# Tuning a minibinder against a DUF7674 protein

The target is a DUF7674 domain-containing protein from Candidatus Methanoperedens nitroreducens.

Target sequence: MIYCEIVNILLGRFPHYLASSEIEHCDFDLPHVVYANFGRYFNRIVSEANNPISNPEIVEICKFLDEMAVSEDKNVVDLLGAGFFEAVISDKKPTVEKSLKTLNALLHEDAKRVLKQVAE

Starting minibinder: NSEKEEKEFQRVLLAYQQMEKQLEKTSLEVHENFLKALEFLAEEYPSEKENFDELIESFKKAIEEKKQ

The two are predicted to dock like this:
């Protein structure tokens, strides 16, 4: 997974994000903006889900985050932390708690390590 | 609900316009995956299927022109 394609990869993988209200705030030339809004999208769908760990889209998002965490492209790993995870933790306390619980249940160790660095 | 689907199409149309300017910078595989996402949404939002189908055809033509 390569940083110069990372916006296009995300939008091809998650068509419901492509159709979401959060996409209205994106500039596709600015990957950190796209991924920050993807973090806000994640928080919204987790907050709306009765059981997030059973939600197929949430599970697929977490698989994608795991793929980002093991990328050889340092800019992809930085985008995961400084873009996506920063946006996830920058929400209302109950929303952040539910999203962190979901991420800790579904993410593998490499992605959890990135999350832990951001949450410090 | 057809009002919700119409709004969702409008968002995809705006995103499509930004995606189109990225065509020279992205691989064929990434373009094909974006087309698959549009095809998925066309089936998900049946009240807007004709509009999605027009958008899909426009994107295919844009890809073919860039390959030349």
């Amino acid at each position: 997974m390569i940083y110069c394609e990372i916006v296009n990869i995300l939008l091809g993988r998650f068509p419901h994000y492509l159709a979401s209200s959060e996409i209205e705030h994106c500039d596709f030339d600015l990957p950190h903006v796209v991924y920050a809004n993807f973090g806000r999208y994640f928080n919204r769908i987790v907050s709306e889900a009765n059981n997030p760990i059973s939600n197929p889209e949430i599970v697929e998002i977490c698989k994608f985050l795991d793929e980002m965490a093991v990328s050889e492209d340092k800019n992809v790993v930085d985008l995961l932390g400084a873009g996506f995870f920063e946006a996830v933790i920058s929400d209302k306390k109950p929303t952040v708690e539910k999203s962190l619980k979901t991420l800790n249940a579904l993410l593998h160790e490499d992605a959890k390590r990135v999350l832990k660095q951001v949450a410090e | 609900n057809s009002e919700k689907e119409e709004k969702e199409f409008q968002r995809v149309l705006l995103a499509y316009q930004q995606m189109e300017k990225q065509l020279e910078k992205t691989s064929l595989e990434v373009h094909e995956n974006f087309l698959k996402a549009l095809e998925f949404l066309a089936e998900e939002y049946p009240s807007e299927k004709e509009n999605f189908d027009e958008l899909i055809e426009s994107f295919k033509k844009a890809i073919e022109e860039k390959k030349q």

Every structure and outcome here reflects how a prediction model sees the interface, and none comes from an experiment.

## The loop and the helices beside it

The first step puts arginine in place of Thr26, in the loop after the binder's first helix. Predicted binding is reduced. Threonine rests against the target's Asn8, and arginine keeps that contact while adding a hydrogen bond to the backbone of target Cys4. The contacts alone don't explain the decline, though pinning down a long, flexible side chain may carry a cost. The starting design remains the template, the best design so far, on which the next step builds.

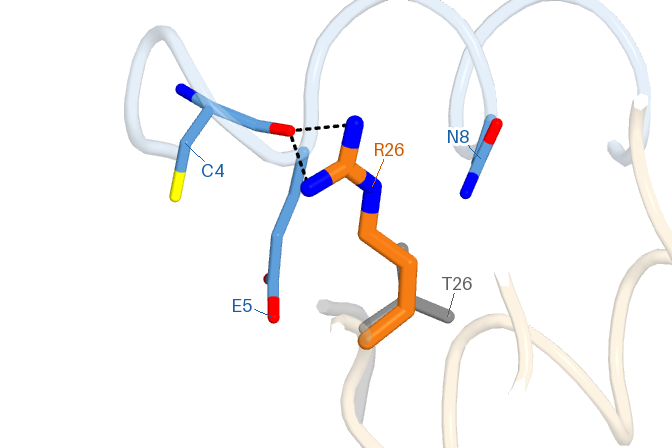
Arginine in place of binder Thr26, with the old side chain gray, the new one orange, and target Cys4, Glu5 and Asn8 blue. In every panel, a dashed line is a polar contact in that particular model; some don't hold up in repeat predictions, and the text doesn't count them.

Next comes glutamate in place of Gln22, late in the binder's first helix, and the calculation favors it. The local chemistry doesn't say why: a hydrogen bond to target Asp29 gives way to two negative charges close together. The benefit may come from small shifts elsewhere. Binder Leu14 meets target Phe28, binder Ala15 moves from that ring to target Leu11, and binder Phe34 takes over from Ala37 against target Gly12. Glu22 joins the template.

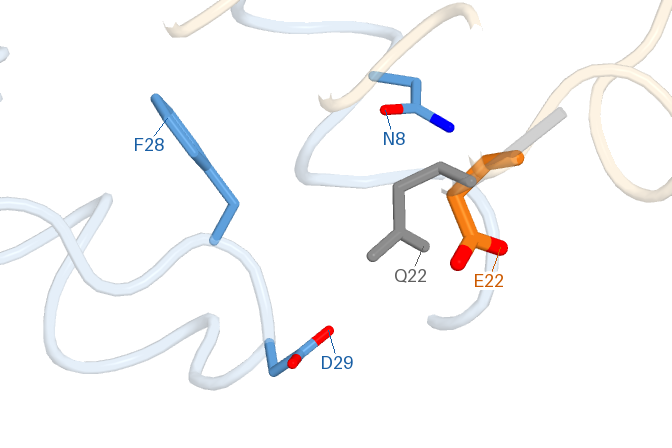
Glutamate in place of binder Gln22, near target Asn8, Phe28 and Asp29.

With alanine in place of Val30, early in the binder's second helix, the modelled interaction gets much weaker. Valine's branched side chain lies against target Asn8 and Ile9, whereas alanine makes no lasting contact here. Losing that packing is the likely cause, and the template keeps valine.

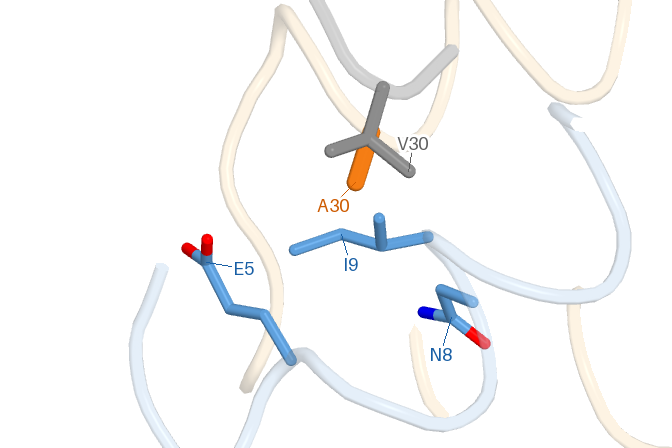
Alanine in place of binder Val30, beside target Glu5, Asn8 and Ile9.

## Along the first helix

Two mutations arrive together in the binder's first helix: methionine in place of Glu8 and tyrosine in place of Gln18. Computed binding goes up sharply. Methionine touches target Ala19, as glutamate did. Where Gln18 met only target Phe28, tyrosine spreads across the target's Val7, Phe28 and Asp29 and hydrogen-bonds to the Phe28 backbone.

Nearby, binder Ala15 regains target Phe28 and binder Met19 reaches target Leu11. Binder Arg11 gains a hydrogen bond to the backbone of target Ser20, but loses some packing and its salt bridge to target Glu24. A broad aromatic ring covering nonpolar surface is a plausible source of the gain, although neither mutation is tested alone. Both enter the template.

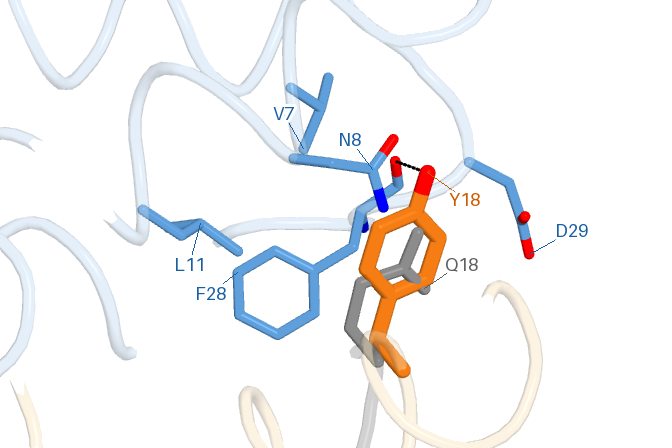
Tyrosine in place of binder Gln18, among target Val7, Asn8, Leu11, Phe28 and Asp29.

## In and around the second helix

Tyrosine in place of Glu32, in the binder's second helix, leaves predicted binding essentially unchanged. Neither side chain holds a contact with the target, and a few neighboring contacts slip without evident cost. An aromatic ring probably offers little when it has no target surface to cover. The template stays as it is.

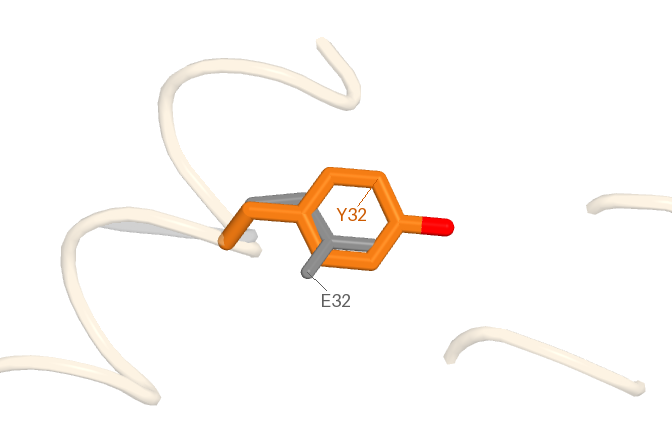
Tyrosine in place of binder Glu32, with no target residue close enough to show.

The next step combines proline in place of Glu24, in the binder's loop, with alanine in place of Val30. The calculation shows no real preference. Position 24 stays clear of the target either way, but this time Ala30 reaches target Asn8 and Ile9, just as valine does. That suggests keeping the contact matters more than keeping valine itself. Either the proline or the changes to the template could account for the different fit. Neither mutation is carried forward.

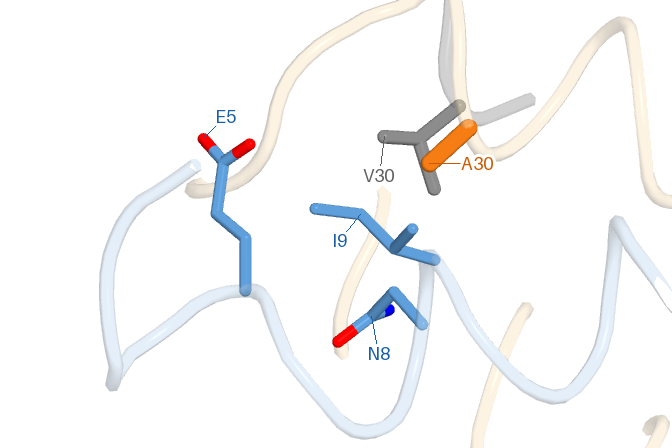
Alanine in place of binder Val30, shown with target Glu5, Asn8 and Ile9.

Serine in place of Asn33 and tyrosine in place of Leu41, both in the binder's second helix, are predicted to destabilize the complex considerably. Serine keeps asparagine's contact with target Gly12 and adds a hydrogen bond to its backbone. Leucine sits on a nonpolar patch formed by target Pro15, Leu18 and Ala19. Tyrosine keeps the first two and bonds to the Pro15 backbone, but gives up Ala19.

Contacts also shift along the first helix, where binder Val12 loses target Leu18 and binder Met19 loses target Leu11. The larger ring may disturb how the helices sit, though the two mutations can't be separated. The added hydrogen bonds don't rescue the pair, and both mutations are dropped.

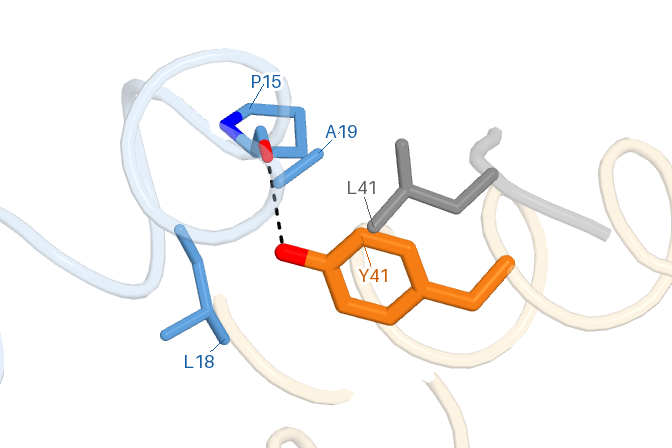
Tyrosine in place of binder Leu41, next to target Pro15, Leu18 and Ala19.

Over in the binder's third helix, arginine in place of Lys49 leaves computed binding level. One positive side chain replaces another, and neither engages the target, so little effect is to be expected. Lysine stays in the template.

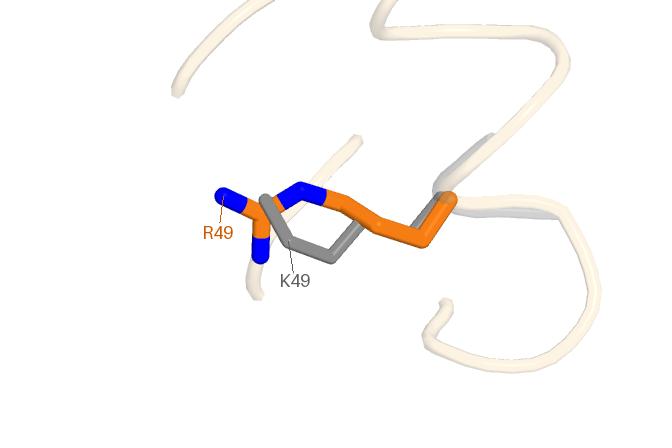
Arginine in place of binder Lys49, with no target residue near enough to draw.

Back in the binder's second helix, alanine in place of Val30 is paired with proline in place of Ala37. The pair is strongly disfavored by the calculation. Ala30 now only grazes target Glu5 and Asn8, losing valine's hold on target Ile9. Proline keeps alanine's contacts with target Gly12 and Pro15 and adds target Leu18, but binder Asn33 and Phe34 both come away from that glycine.

Proline lacks the backbone NH that a helix uses for hydrogen bonding, so it may distort this stretch. Poor packing at position 30 could also be responsible. The template takes neither mutation.

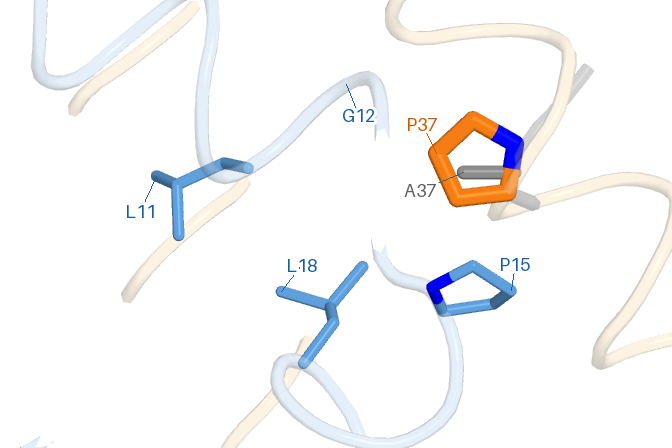
Proline in place of binder Ala37, facing target Leu11, Gly12, Pro15 and Leu18.

With glutamine in place of Glu44, at the end of the binder's second helix, the modelled interaction is about as strong as before. Glutamate hydrogen-bonds to target His16, while glutamine finds no consistent partner. The bond appears dispensable, perhaps because water can satisfy these groups about as well. The template retains Glu44.

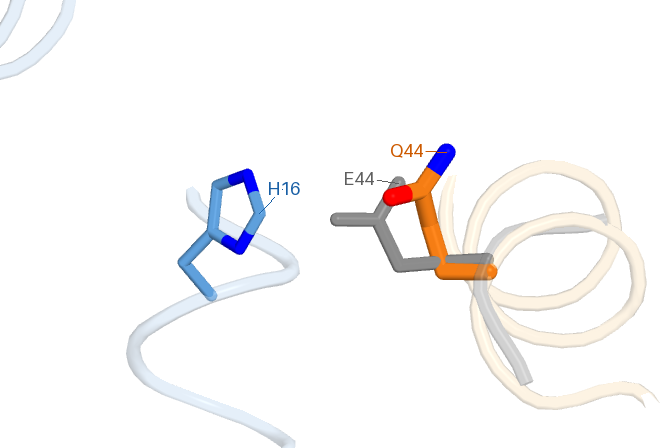
Glutamine in place of binder Glu44, near target His16.

## The aromatic contacts

This step puts isoleucine in place of both Tyr18 and Phe34, on the binder's first and second helices. Computed binding goes down steeply. Ile18 still meets target Phe28, but loses tyrosine's backbone hydrogen bond and its reach to target Val7 and Asp29. Phe34 covered target Leu11, Gly12 and Leu18, whereas Ile34 touches only target Asn8.

Isoleucine is hydrophobic too, so the likely problem is shape: a short, branched side chain can't span the same surface as a ring. How the loss divides between the two sites is unknown, and both rings stay in the template.

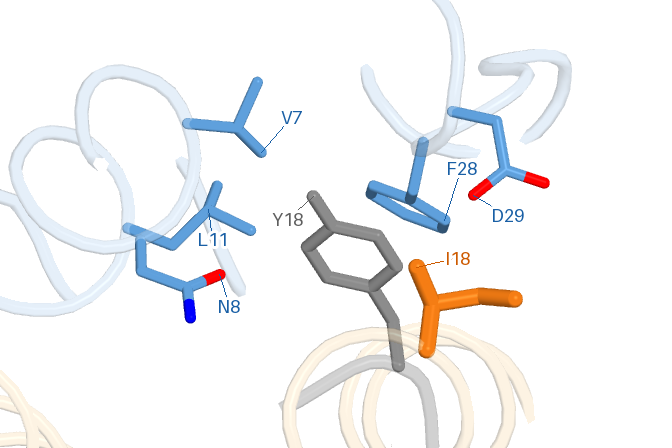
Isoleucine in place of binder Tyr18, with target Val7, Asn8, Leu11, Phe28 and Asp29.

Leucine in place of Phe40, in the binder's second helix, is predicted neither to stabilize nor to destabilize the complex appreciably. Phenylalanine lies against target Pro15 and His16, and leucine keeps only the proline. As in the Glu44 step, a contact with this histidine seems to count for little. The mutation is not kept.

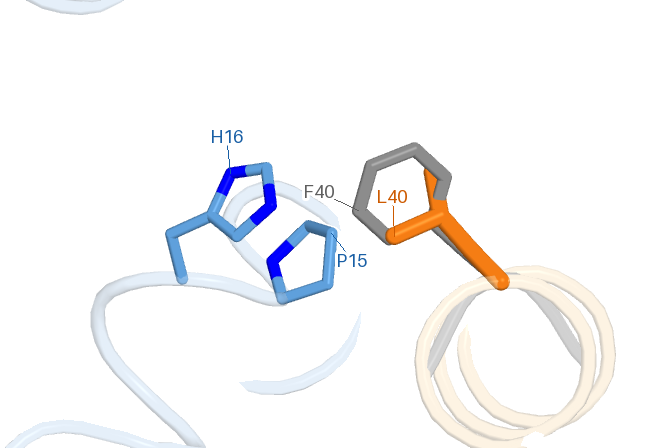
Leucine in place of binder Phe40, beside target Pro15 and His16.

Predicted binding is also about unchanged with valine in place of Ala15, in the binder's first helix. Alanine touches only target Phe28, while valine reaches target Leu11, Leu18 and Ile23 as well. However, binder Phe34 loses target Leu11, binder Tyr18 loses target Asp29, and binder Ser27 loses its hydrogen bond to target Glu5. There seems to be room for valine, but the gains and losses may cancel. Alanine remains.

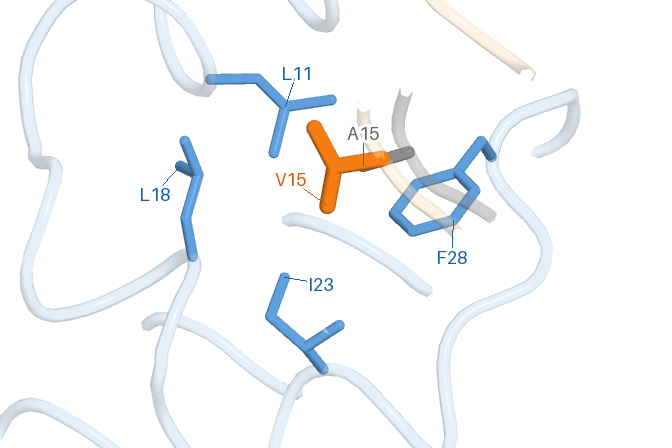
Valine in place of binder Ala15, among target Leu11, Leu18, Ile23 and Phe28.

## Near the target's acidic side chains

Methionine in place of Leu14 and glutamine in place of Glu22, both in the binder's first helix, make little difference to computed binding. Either residue at position 14 only brushes target Phe28. Glutamine removes the like-charge pairing with target Asp29 but loosens the contact with target Asn8. Reversing the earlier mutation thus shows no clear cost here, so glutamate's advantage may depend on the surrounding sequence. The template is unaltered.

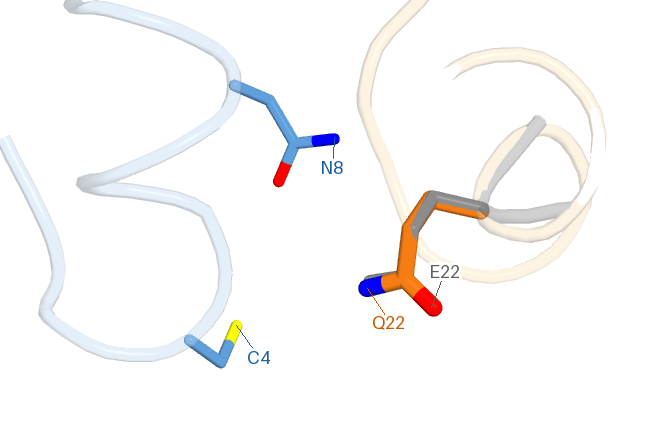
Glutamine in place of binder Glu22, near target Cys4 and Asn8.

When the binder takes alanine in place of Glu22 and glutamine in place of Asn33, the modelled interaction holds steady. Alanine also removes the charge near target Asp29 and hardly reaches target Asn8. Gln33 stays against target Gly12 and adds a hydrogen bond to its backbone, while binder Tyr18 loses its bond to the backbone of target Phe28. These may be small effects that offset each other. Neither mutation is adopted.

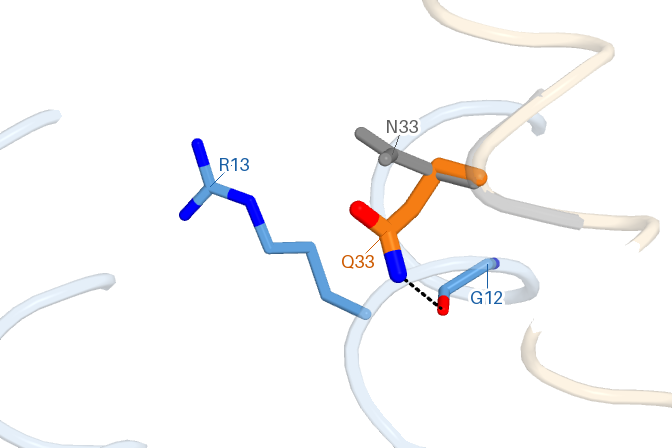
Glutamine in place of binder Asn33, next to target Gly12 and Arg13.

Leucine in place of Arg11 and asparagine in place of Lys21, in the binder's first helix, are together neither favored nor disfavored to any clear degree. Arginine bonds to the backbone of target Ala19 and Ser20 and lies along target Ser21, Ile23 and Glu24, of which leucine keeps only Glu24. Asparagine gives up lysine's salt bridge to target Asp29.

A new salt bridge from binder Lys7 to target Glu24 may compensate, or the lost polar contacts may be worth little in competition with water. The template keeps Arg11 and Lys21.

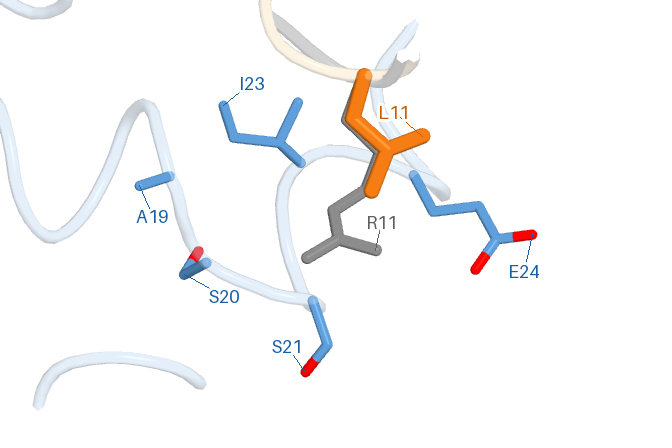
Leucine in place of binder Arg11, alongside target Ala19, Ser20, Ser21, Ile23 and Glu24.

## The surface around target Gly12

With histidine in place of Phe34 and valine in place of Ala37, in the binder's second helix, predicted binding stays about the same. Histidine keeps target Leu11 and lets go of target Gly12 and Leu18, instead settling against target Asn8 and bonding to its backbone. Valine touches target Gly12 and Pro15, as alanine does. A polar ring can apparently serve at position 34, at least alongside this valine. The pair is not carried forward.

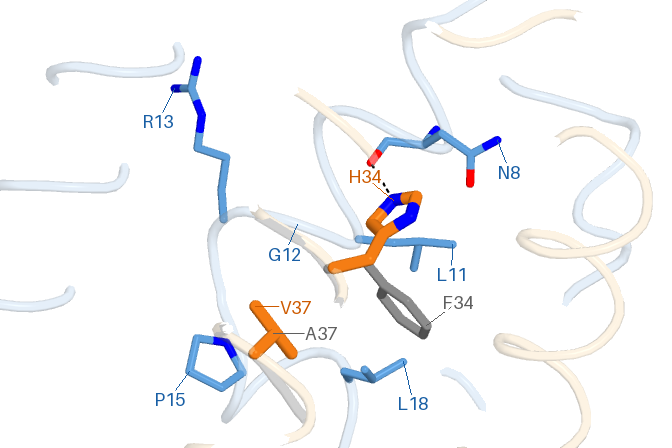
Histidine in place of binder Phe34 and valine in place of binder Ala37, with target Asn8, Leu11, Gly12, Arg13, Pro15 and Leu18.

## The interface as a whole

The best design overall has methionine in place of Glu8, tyrosine in place of Gln18 and glutamate in place of Gln22. Its predicted binding is greatly improved over the start, and its interface is modelled with confidence.

Final sequence: NSEKEEKMFQRVLLAYQYMEKELEKTSLEVHENFLKALEFLAEEYPSEKENFDELIESFKKAIEEKKQ

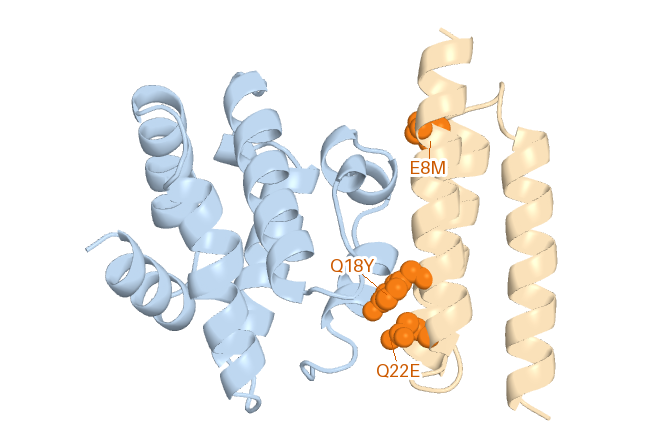
The final complex, with the target pale blue, the binder pale orange and the side chains that differ from the start as orange spheres.

The predictions favor a binder that lays two helices closely against the target. On the first, they favor Tyr18 spanning target Val7, Phe28 and Asp29, in combination with Met8 on target Ala19. On the second, position 30 needs to reach target Asn8 and Ile9, which valine does more reliably than alanine. A ring at 34 near target Leu11, a small residue such as alanine or valine at 37, and leucine at 41 on target Pro15, Leu18 and Ala19 also fit the favored designs, though that evidence comes from paired mutations.

The calculation is more relaxed about binder positions 11, 15, 21, 40 and 44, and about those that don't touch the target. Glutamate at 22 is favored early on but appears replaceable later. The choices to avoid are alanine at 30 where it loses its packing, arginine at 26, and the disfavored combinations: isoleucine at both 18 and 34, proline at 37 with alanine at 30, and tyrosine at 41 with serine at 33. On this target, preserving close packing is a better guide to predicted binding than adding hydrogen bonds.